Mutating an antibody Fv against a Collinsella SCP-2 family protein

A tryptophan sits on a helix of the target, an SCP-2 sterol transfer family protein from Collinsella. Just past it lies an acidic loop, and another helix brings arginines to the same site.

Target sequence: MRELFDARAVLFQSEDEGESLCIECAATREGGLAVLQESDGPLTLWCFEESPHRIETEVAPEDMGALLVHFRADNAGMLPAMLRMRFTGHESGQRIRRMLRGLQVPYRVYENAPVR

Starting antibody Fv: VH: EVQLQESGPSLVKPSQTLSLTCSVTGDSVTNHVWSWIRKFPGNKLEYMGYINSSGSTGYHPSLKSRISITRDTSKNQYYLQLNSVTTEDTATYYCASIKYGVWGAGTTVTVSS VL: DIVLTQSPATLSVTPGDSVSLSCRASQSDGAEIHWYQQKSHESPRLLIKYTSTLESGIPSRFSGSGSGTDFTLSINSVETEDFGMYFCQQNDRPLLTFGGGTKLEIK

Structure prediction before any mutation:
Amino acid sequence: MRELFDARAVLFQSEDEGESLCIECAATREGGLAVLQESDGPLTLWCFEESPHRIETEVAPEDMGALLVHFRADNAGMLPAMLRMRFTGHESGQRIRRMLRGLQVPYRVYENAPVR
Amino acid sequence: EVQLQESGPSLVKPSQTLSLTCSVTGDSVTNHVWSWIRKFPGNKLEYMGYINSSGSTGYHPSLKSRISITRDTSKNQYYLQLNSVTTEDTATYYCASIKYGVWGAGTTVTVSS
Amino acid sequence: DIVLTQSPATLSVTPGDSVSLSCRASQSDGAEIHWYQQKSHESPRLLIKYTSTLESGIPSRFSGSGSGTDFTLSINSVETEDFGMYFCQQNDRPLLTFGGGTKLEIK
Repeated sequence: MRELFDARAVLFQSEDEGESLCIECAATREGGLAVLQESDGPLTLWCFEESPHRIETEVAPEDMGALLVHFRADNAGMLPAMLRMRFTGHESGQRIRRMLRGLQVPYRVYENAPVR
Repeated sequence: EVQLQESGPSLVKPSQTLSLTCSVTGDSVTNHVWSWIRKFPGNKLEYMGYINSSGSTGYHPSLKSRISITRDTSKNQYYLQLNSVTTEDTATYYCASIKYGVWGAGTTVTVSS
Repeated sequence: DIVLTQSPATLSVTPGDSVSLSCRASQSDGAEIHWYQQKSHESPRLLIKYTSTLESGIPSRFSGSGSGTDFTLSINSVETEDFGMYFCQQNDRPLLTFGGGTKLEIK
């Protein structure tokens, strides 16, 4: 289990007739960023051939520079609240990855990896 | 170690039913989501549908009225049935699990008079 | 549904060339692309997931990028084993779909 700092936010959460989706983000203890998407249900099964399904997007501490400059944030801990202001829909995970690519910020994606 | 092998006729007449079998070795047909995917002449791929571990199915909306995916756990096989075929159903048919990265070698089915 | 349009349909190159394959998505928000390789008489193999994450075991000469609705698979210094078909694929909610493919062939 990743040790929780105050620096986390839920970006989107829904539950509707057997389909659930939760997207959240957090600063990591090392000064990076993690975005976690978890879903369960028939649509999840159709899209991923797996349900429940977990997608984790990670930006390493050494890659955070351009992202912090973009948000004018002093550190990674400020980012979850700022991201929640701008990314509030069911596609928040994908849209954050699109932003990272536009800023040329490297990221890594893990699917149903061991919980960290 | 998981292997998938398609079998069935290579020629089907229009308006008939296309029936294909996928034989699963190295794992149980009840352990994963198993799917059918087809590749048309021109190299377009279409995800046709799946059967999950509980036996529930999901189908591509354009095929929903004429597709059926079933399984036989005692033979460790799952099946595709596509009714009322036309020449536009001519394709190479694959059984697969995309999540686990396993695909059969594919079987080419021609729909022709 | 998200429609994926791949170009060119065929790309003829000499081993050692560097190439870029294009995939365009019909929608800009939320679009994300995975790339598959399919060699003759083989099943597809996943190369790149989520636009730019290289799958384990795939050579580093493969890379992926995307801007807006335009996504690119790049191969730096094509090797003889790289010839075959390349497909882009999306699995955003709700529907898993594939692009029409690009054939990479020897010149």

Every structure and outcome here is computed, with nothing measured in an assay. Heavy and light chain residues carry the prefixes H: and L:, target residues have no prefix, and numbering is sequential along each chain. Each mutant is built on the baseline, the best design so far, and compared with it.

L:E32D shortens a CDR-L1 glutamate that forms salt bridges with Arg97 and Arg101. For this variant, predicted binding to the target improves. The aspartate keeps those bridges, while L:Asp92 loses an unfavorable approach to Glu91 and settles against Gln94. The shorter acid may let the light chain seat more comfortably. This mutant becomes the baseline.

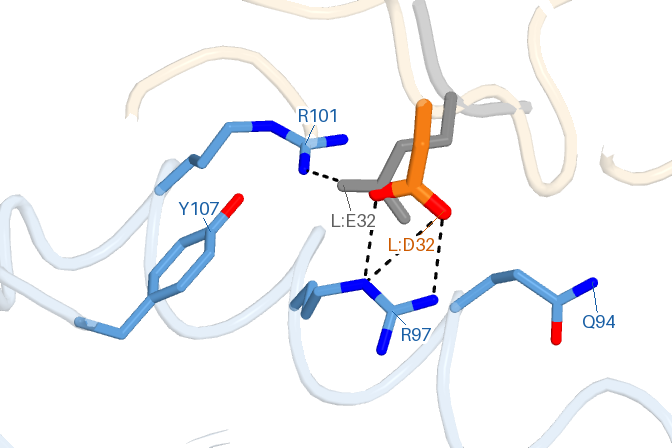
L:E32D near Arg97 and Arg101, with the old side chain gray, the new one orange and target residues blue. Here and below, any dashes link polar atoms that lie close in one sampled model; the text follows the consensus of the predictions, so the two can differ.

H:I98Y comes with the reversal L:D32E. In CDR-H3, H:Ile98 rests against Glu49 and hydrogen-bonds to it through the backbone, while L:Asp32 pairs with Arg97 and Arg101. The model suggests these mutations may render the Fv a weaker binder. The tyrosine bonds to Glu111 but gives up the packing against Glu49, and H:Lys99 loses its bonds to Glu49 and Glu50. The ring may disturb this loop, although undoing the earlier gain could also explain the decline.

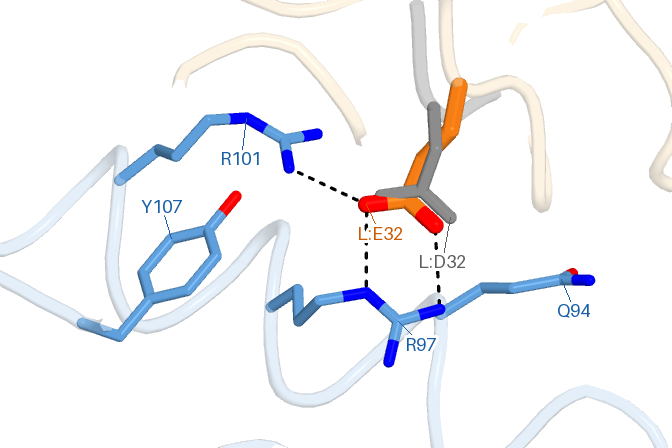
L:D32E beside Gln94, Arg97, Arg101 and Tyr107.

L:S52D adds an acid to CDR-L2, where serine only grazes Tyr107. The computed effect on binding is unfavorable. Aspartate gains no contact, and the hydrogen bonds from L:Tyr50 to Tyr107 and from L:Thr53 to Val109 disappear. A charge without a partner probably unsettles its neighbors.

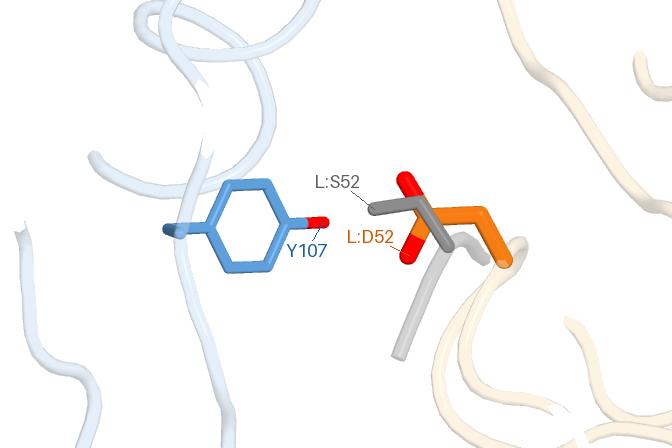
L:S52D next to Tyr107.

L:Y50D replaces a CDR-L2 tyrosine that lies against Ile55, Arg97, Val109 and Glu111, hydrogen-bonding to Glu111 and, through its backbone, to Tyr107. For this variant, modelled binding deteriorates sharply. No reliable pose emerges, but a small acid seems unlikely to cover the same surface and could repel Glu111.

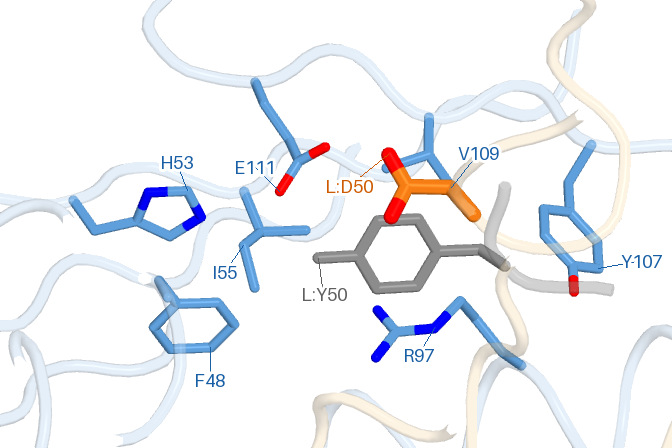
L:Y50D laid onto the baseline pose, among Ile55, Arg97, Val109 and Glu111.

H:Y50H and L:G30S alter a CDR-H2 tyrosine lying against Leu45 and Trp46 and a CDR-L1 glycine that skims Gln94 and Arg98. They are expected to leave the Fv about equally potent at binding. Histidine keeps only the Trp46 contact, and serine stays peripheral, so a smaller ring may suffice beside the tryptophan. Neither mutation is kept.

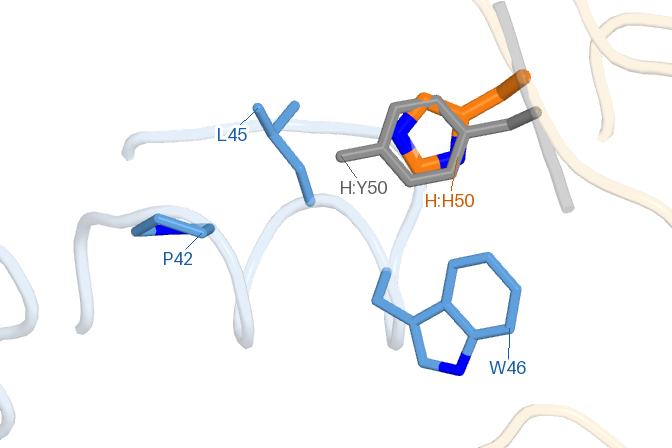
H:Y50H beside Pro42, Leu45 and Trp46.

H:K99R is paired with L:P94S. The CDR-H3 lysine forms a salt bridge with Glu50 and a backbone hydrogen bond to Glu49, while the CDR-L3 proline brushes Trp46 and Cys47. The predicted effect is favorable. Arginine preserves the bonds and adds packing against Glu49, serine remains marginal, and L:Arg93 now meets His90. The broad guanidinium group plausibly suits the acidic loop, though removing proline may also help. Both mutations join the baseline.

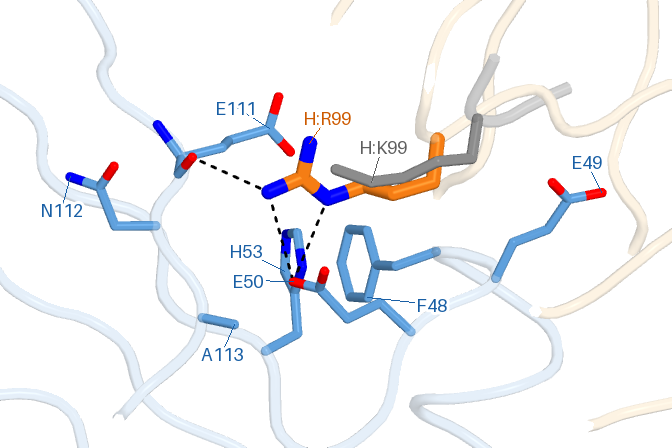
H:K99R near Phe48, Glu49 and Glu50.

H:V33I and H:I98R change hydrophobic residues of CDR-H1 and CDR-H3 that both lean on Glu49. For this variant, predicted binding falls steeply, and the Fv cannot be placed with confidence. Despite arginine's complementary charge, the larger side chains may crowd Glu49, though neither can be blamed individually.

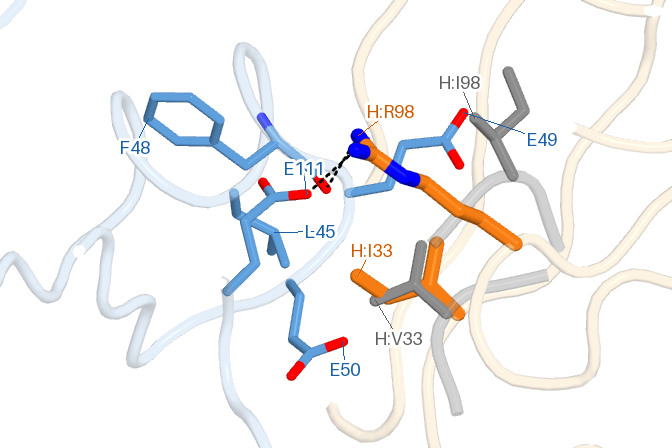
H:V33I and H:I98R around Leu45, Phe48, Glu49 and Glu50.

H:Y50R and L:G30M revisit the tyrosine over Leu45 and Trp46 and the glycine near Gln94. In the model, they leave the Fv about as strong a binder as before. Arginine contacts Trp46 and bonds to its backbone, and the methionine backbone bonds to Arg101. However, H:Ser35 and H:Tyr47 lose their hydrogen bonds to Glu49. Gains and losses may cancel, and the baseline stands.

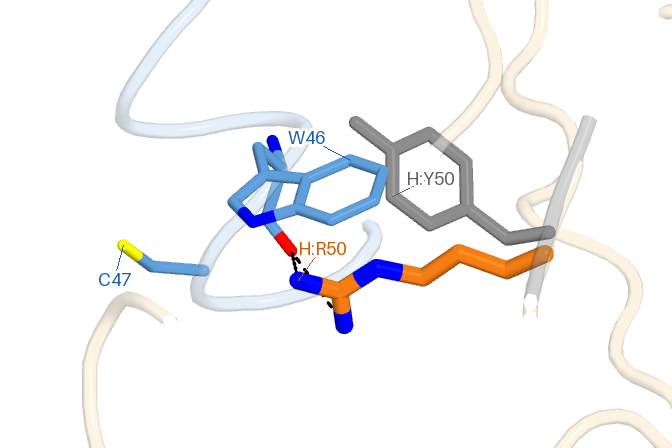
H:Y50R by Trp46 and Cys47, with the old binder laid onto the new pose.

H:V33R puts a positive charge where valine touches Glu49. The computed effect is unfavorable, even though arginine forms a salt bridge with Glu49 and bonds to the Trp46 backbone. The contacts do not explain this result, but confining a long, charged side chain may cost more than it returns.

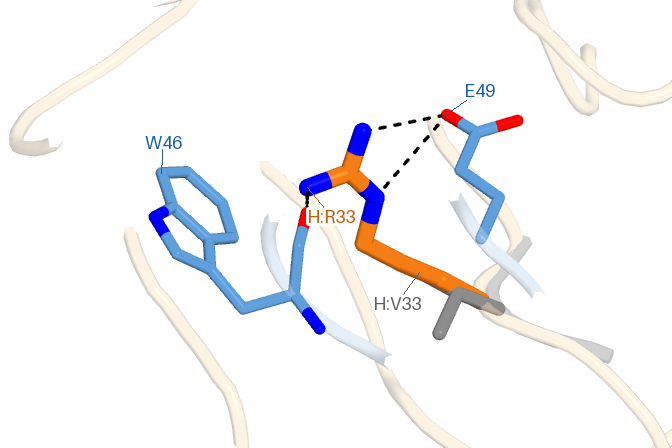
H:V33R by Trp46 and Glu49, with the old binder laid onto the new pose.

H:S97K and L:G30R add positive charges where a CDR-H3 serine grazes Glu49 and the glycine grazes Gln94. For this variant, predicted binding persists roughly unchanged. L:Arg30 pairs with Glu91 and H:Arg99 with Glu111, but the lysine hardly engages and H:Tyr47 lets go of Glu49. The new salt bridges may only offset that loss, and neither mutation is retained.

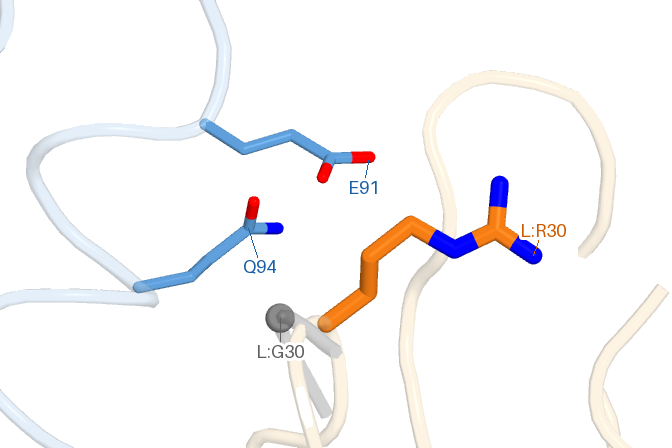
L:G30R near Glu91 and Gln94.

H:R99H and L:L96V replace the arginine that lies along Glu49 and pairs with Glu50, and a CDR-L3 leucine just within reach of Trp46. They are predicted to render the Fv a far weaker binder. Histidine hydrogen-bonds to Glu50 and touches Pro114 but lacks the salt bridge, while valine stays marginal and L:Thr53 loses its bond to Val109. The lost positive charge is a likely cause, although it is not tested alone.

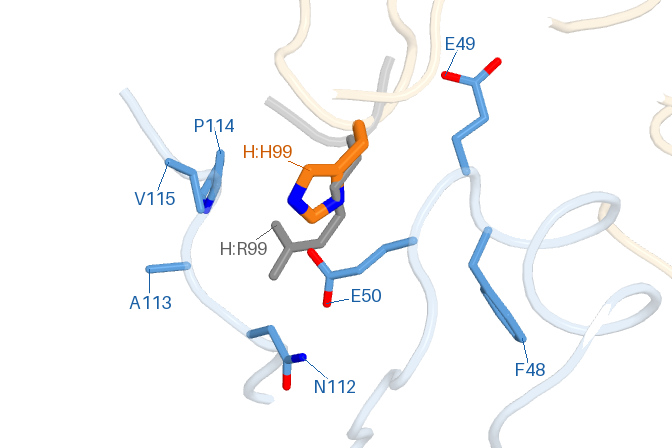
H:R99H near Glu49, Glu50 and Pro114.

H:Y59F removes the hydroxyl from a CDR-H2 tyrosine at the fringe of Trp46. The modelled effect is negligible. Phenylalanine is just as peripheral, suggesting that the hydroxyl contributes little, and the baseline keeps its tyrosine.

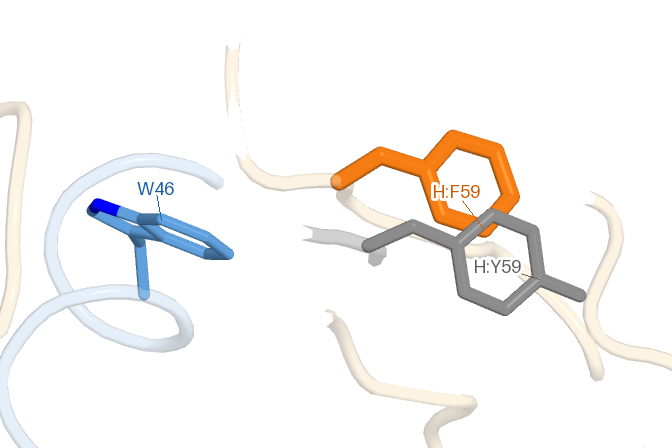
H:Y59F next to Trp46.

H:N52D and L:N91E turn asparagines into acids. The first, in CDR-H2, skims Leu45, and the second, in CDR-L3, hydrogen-bonds to the Cys47 backbone. For this variant, computed binding deteriorates. Aspartate fits against Leu45, but glutamate loses the Cys47 bond, and the links from L:Lys49 to Glu111 and from L:Tyr50 to Tyr107 also go. Glutamate may fail to replace asparagine as a hydrogen bond donor, though either acid could contribute.

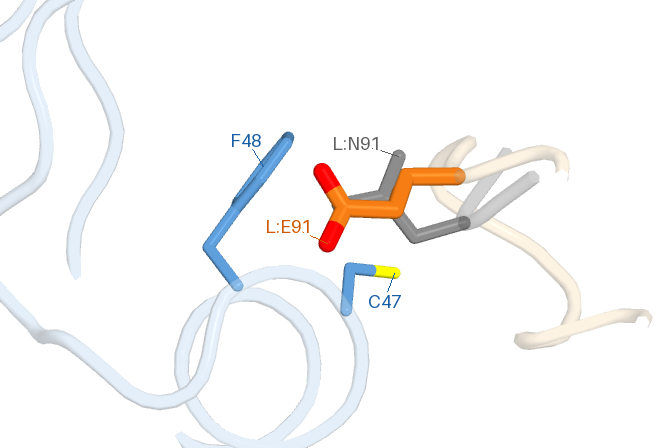
L:N91E beside Cys47 and Phe48.

H:N52S and L:L96H change residues that make only glancing contact with Leu45 and Trp46, respectively. The prediction is that they render the Fv more potent at binding. Serine nestles against Leu45, while histidine lies against Trp46 and hydrogen-bonds to its backbone. A closer fit to this helix probably explains the gain, without showing which mutation matters more. Both enter the baseline.

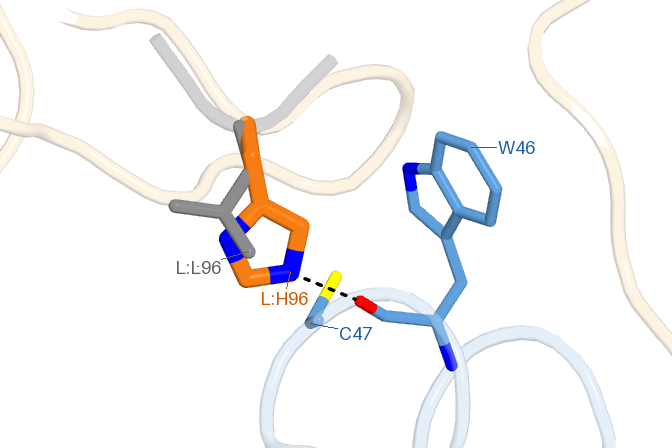
L:L96H beside Trp46 and Cys47.

H:S52N restores asparagine where serine meets Leu45, and L:Y50K replaces the tyrosine spanning Ile55, Arg97, Val109 and Glu111. The predicted effect is strongly unfavorable, with no trustworthy pose. The reversal may contribute, but the resemblance to L:Y50D points to the missing ring, whichever charge takes its place.

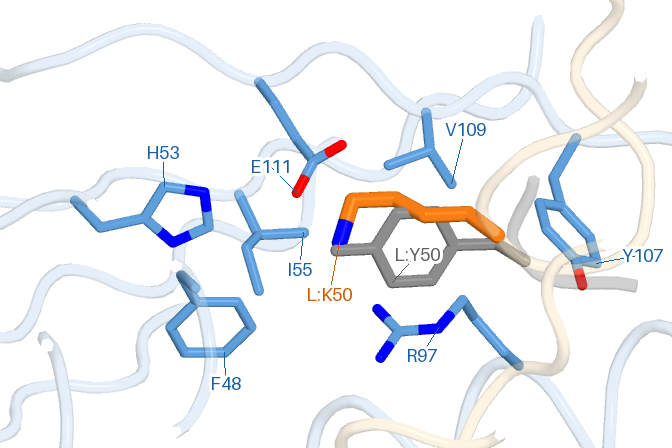
L:Y50K laid onto the baseline pose, among Ile55, Arg97, Val109 and Glu111.

L:T51R and L:T53A replace CDR-L2 threonines, the first touching Arg101 and the second hydrogen-bonding to the Val109 backbone. For this variant, binding is expected to weaken. Arginine keeps the Arg101 contact and bonds to the Tyr107 backbone, and other hydrogen bonds form nearby. Yet alanine makes no lasting contact, and L:Tyr50 loses its hold on Arg97 and Tyr107. Those losses, perhaps with repulsion from Arg101, seem to outweigh the gains.

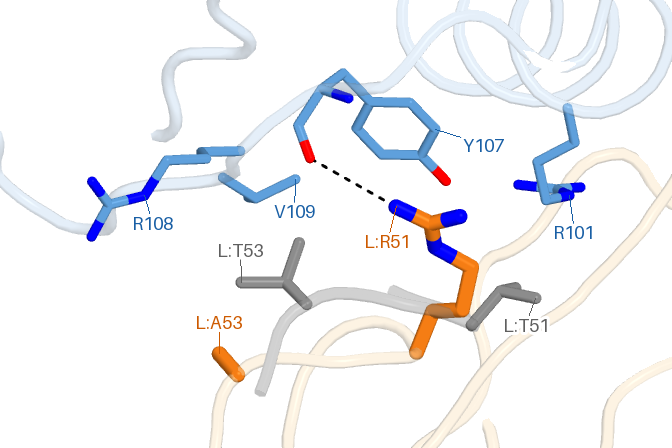
L:T51R and L:T53A near Arg101, Tyr107, Arg108 and Val109.

The best design overall carries H:N52S, H:K99R, L:E32D, L:P94S and L:L96H. It is predicted to bind far better than the starting Fv, and its interface is modelled with confidence.

Final sequence: VH: EVQLQESGPSLVKPSQTLSLTCSVTGDSVTNHVWSWIRKFPGNKLEYMGYISSSGSTGYHPSLKSRISITRDTSKNQYYLQLNSVTTEDTATYYCASIRYGVWGAGTTVTVSS VL: DIVLTQSPATLSVTPGDSVSLSCRASQSDGADIHWYQQKSHESPRLLIKYTSTLESGIPSRFSGSGSGTDFTLSINSVETEDFGMYFCQQNDRSLHTFGGGTKLEIK

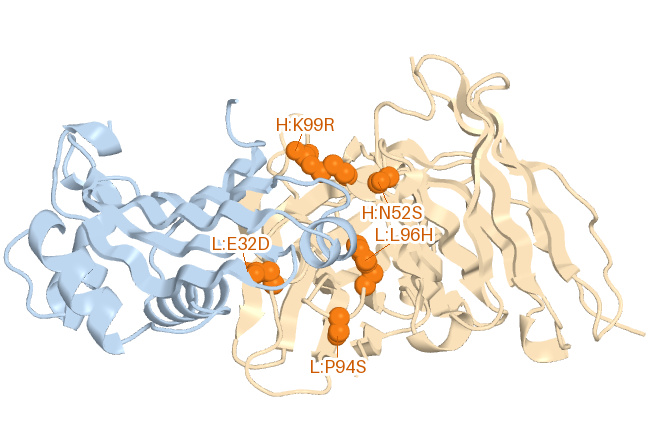
The final complex, with the target pale blue, the binder pale orange and the mutated side chains as orange spheres.

The predictions favor a binder that surrounds Glu49 with hydrogen bonds from H:Ser35, H:Tyr47 and the CDR-H3 backbone, flanked by the hydrophobic H:Val33 and H:Ile98, while H:Arg99 pairs with Glu50. At Leu45 and Trp46, they favor the small H:Ser52 together with the hydrogen-bonding ring of L:His96, and a neutral L:Asn91 beside Cys47. Arg97 and Arg101 are best met by the short acid L:Asp32, and the patch around Ile55 and Val109 by the aromatic L:Tyr50, supported by L:Thr53.

H:Tyr50, H:Tyr59 and L:Gly30 appear tolerant of the substitutions tried. The predictions argue against a charge in place of L:Tyr50, an acid at L:Ser52, extra bulk at H:Val33 or H:Ile98, and losing the charge of H:Arg99. Across these models, new contacts tend to pay off only when the established ones around Glu49 and L:Tyr50 survive.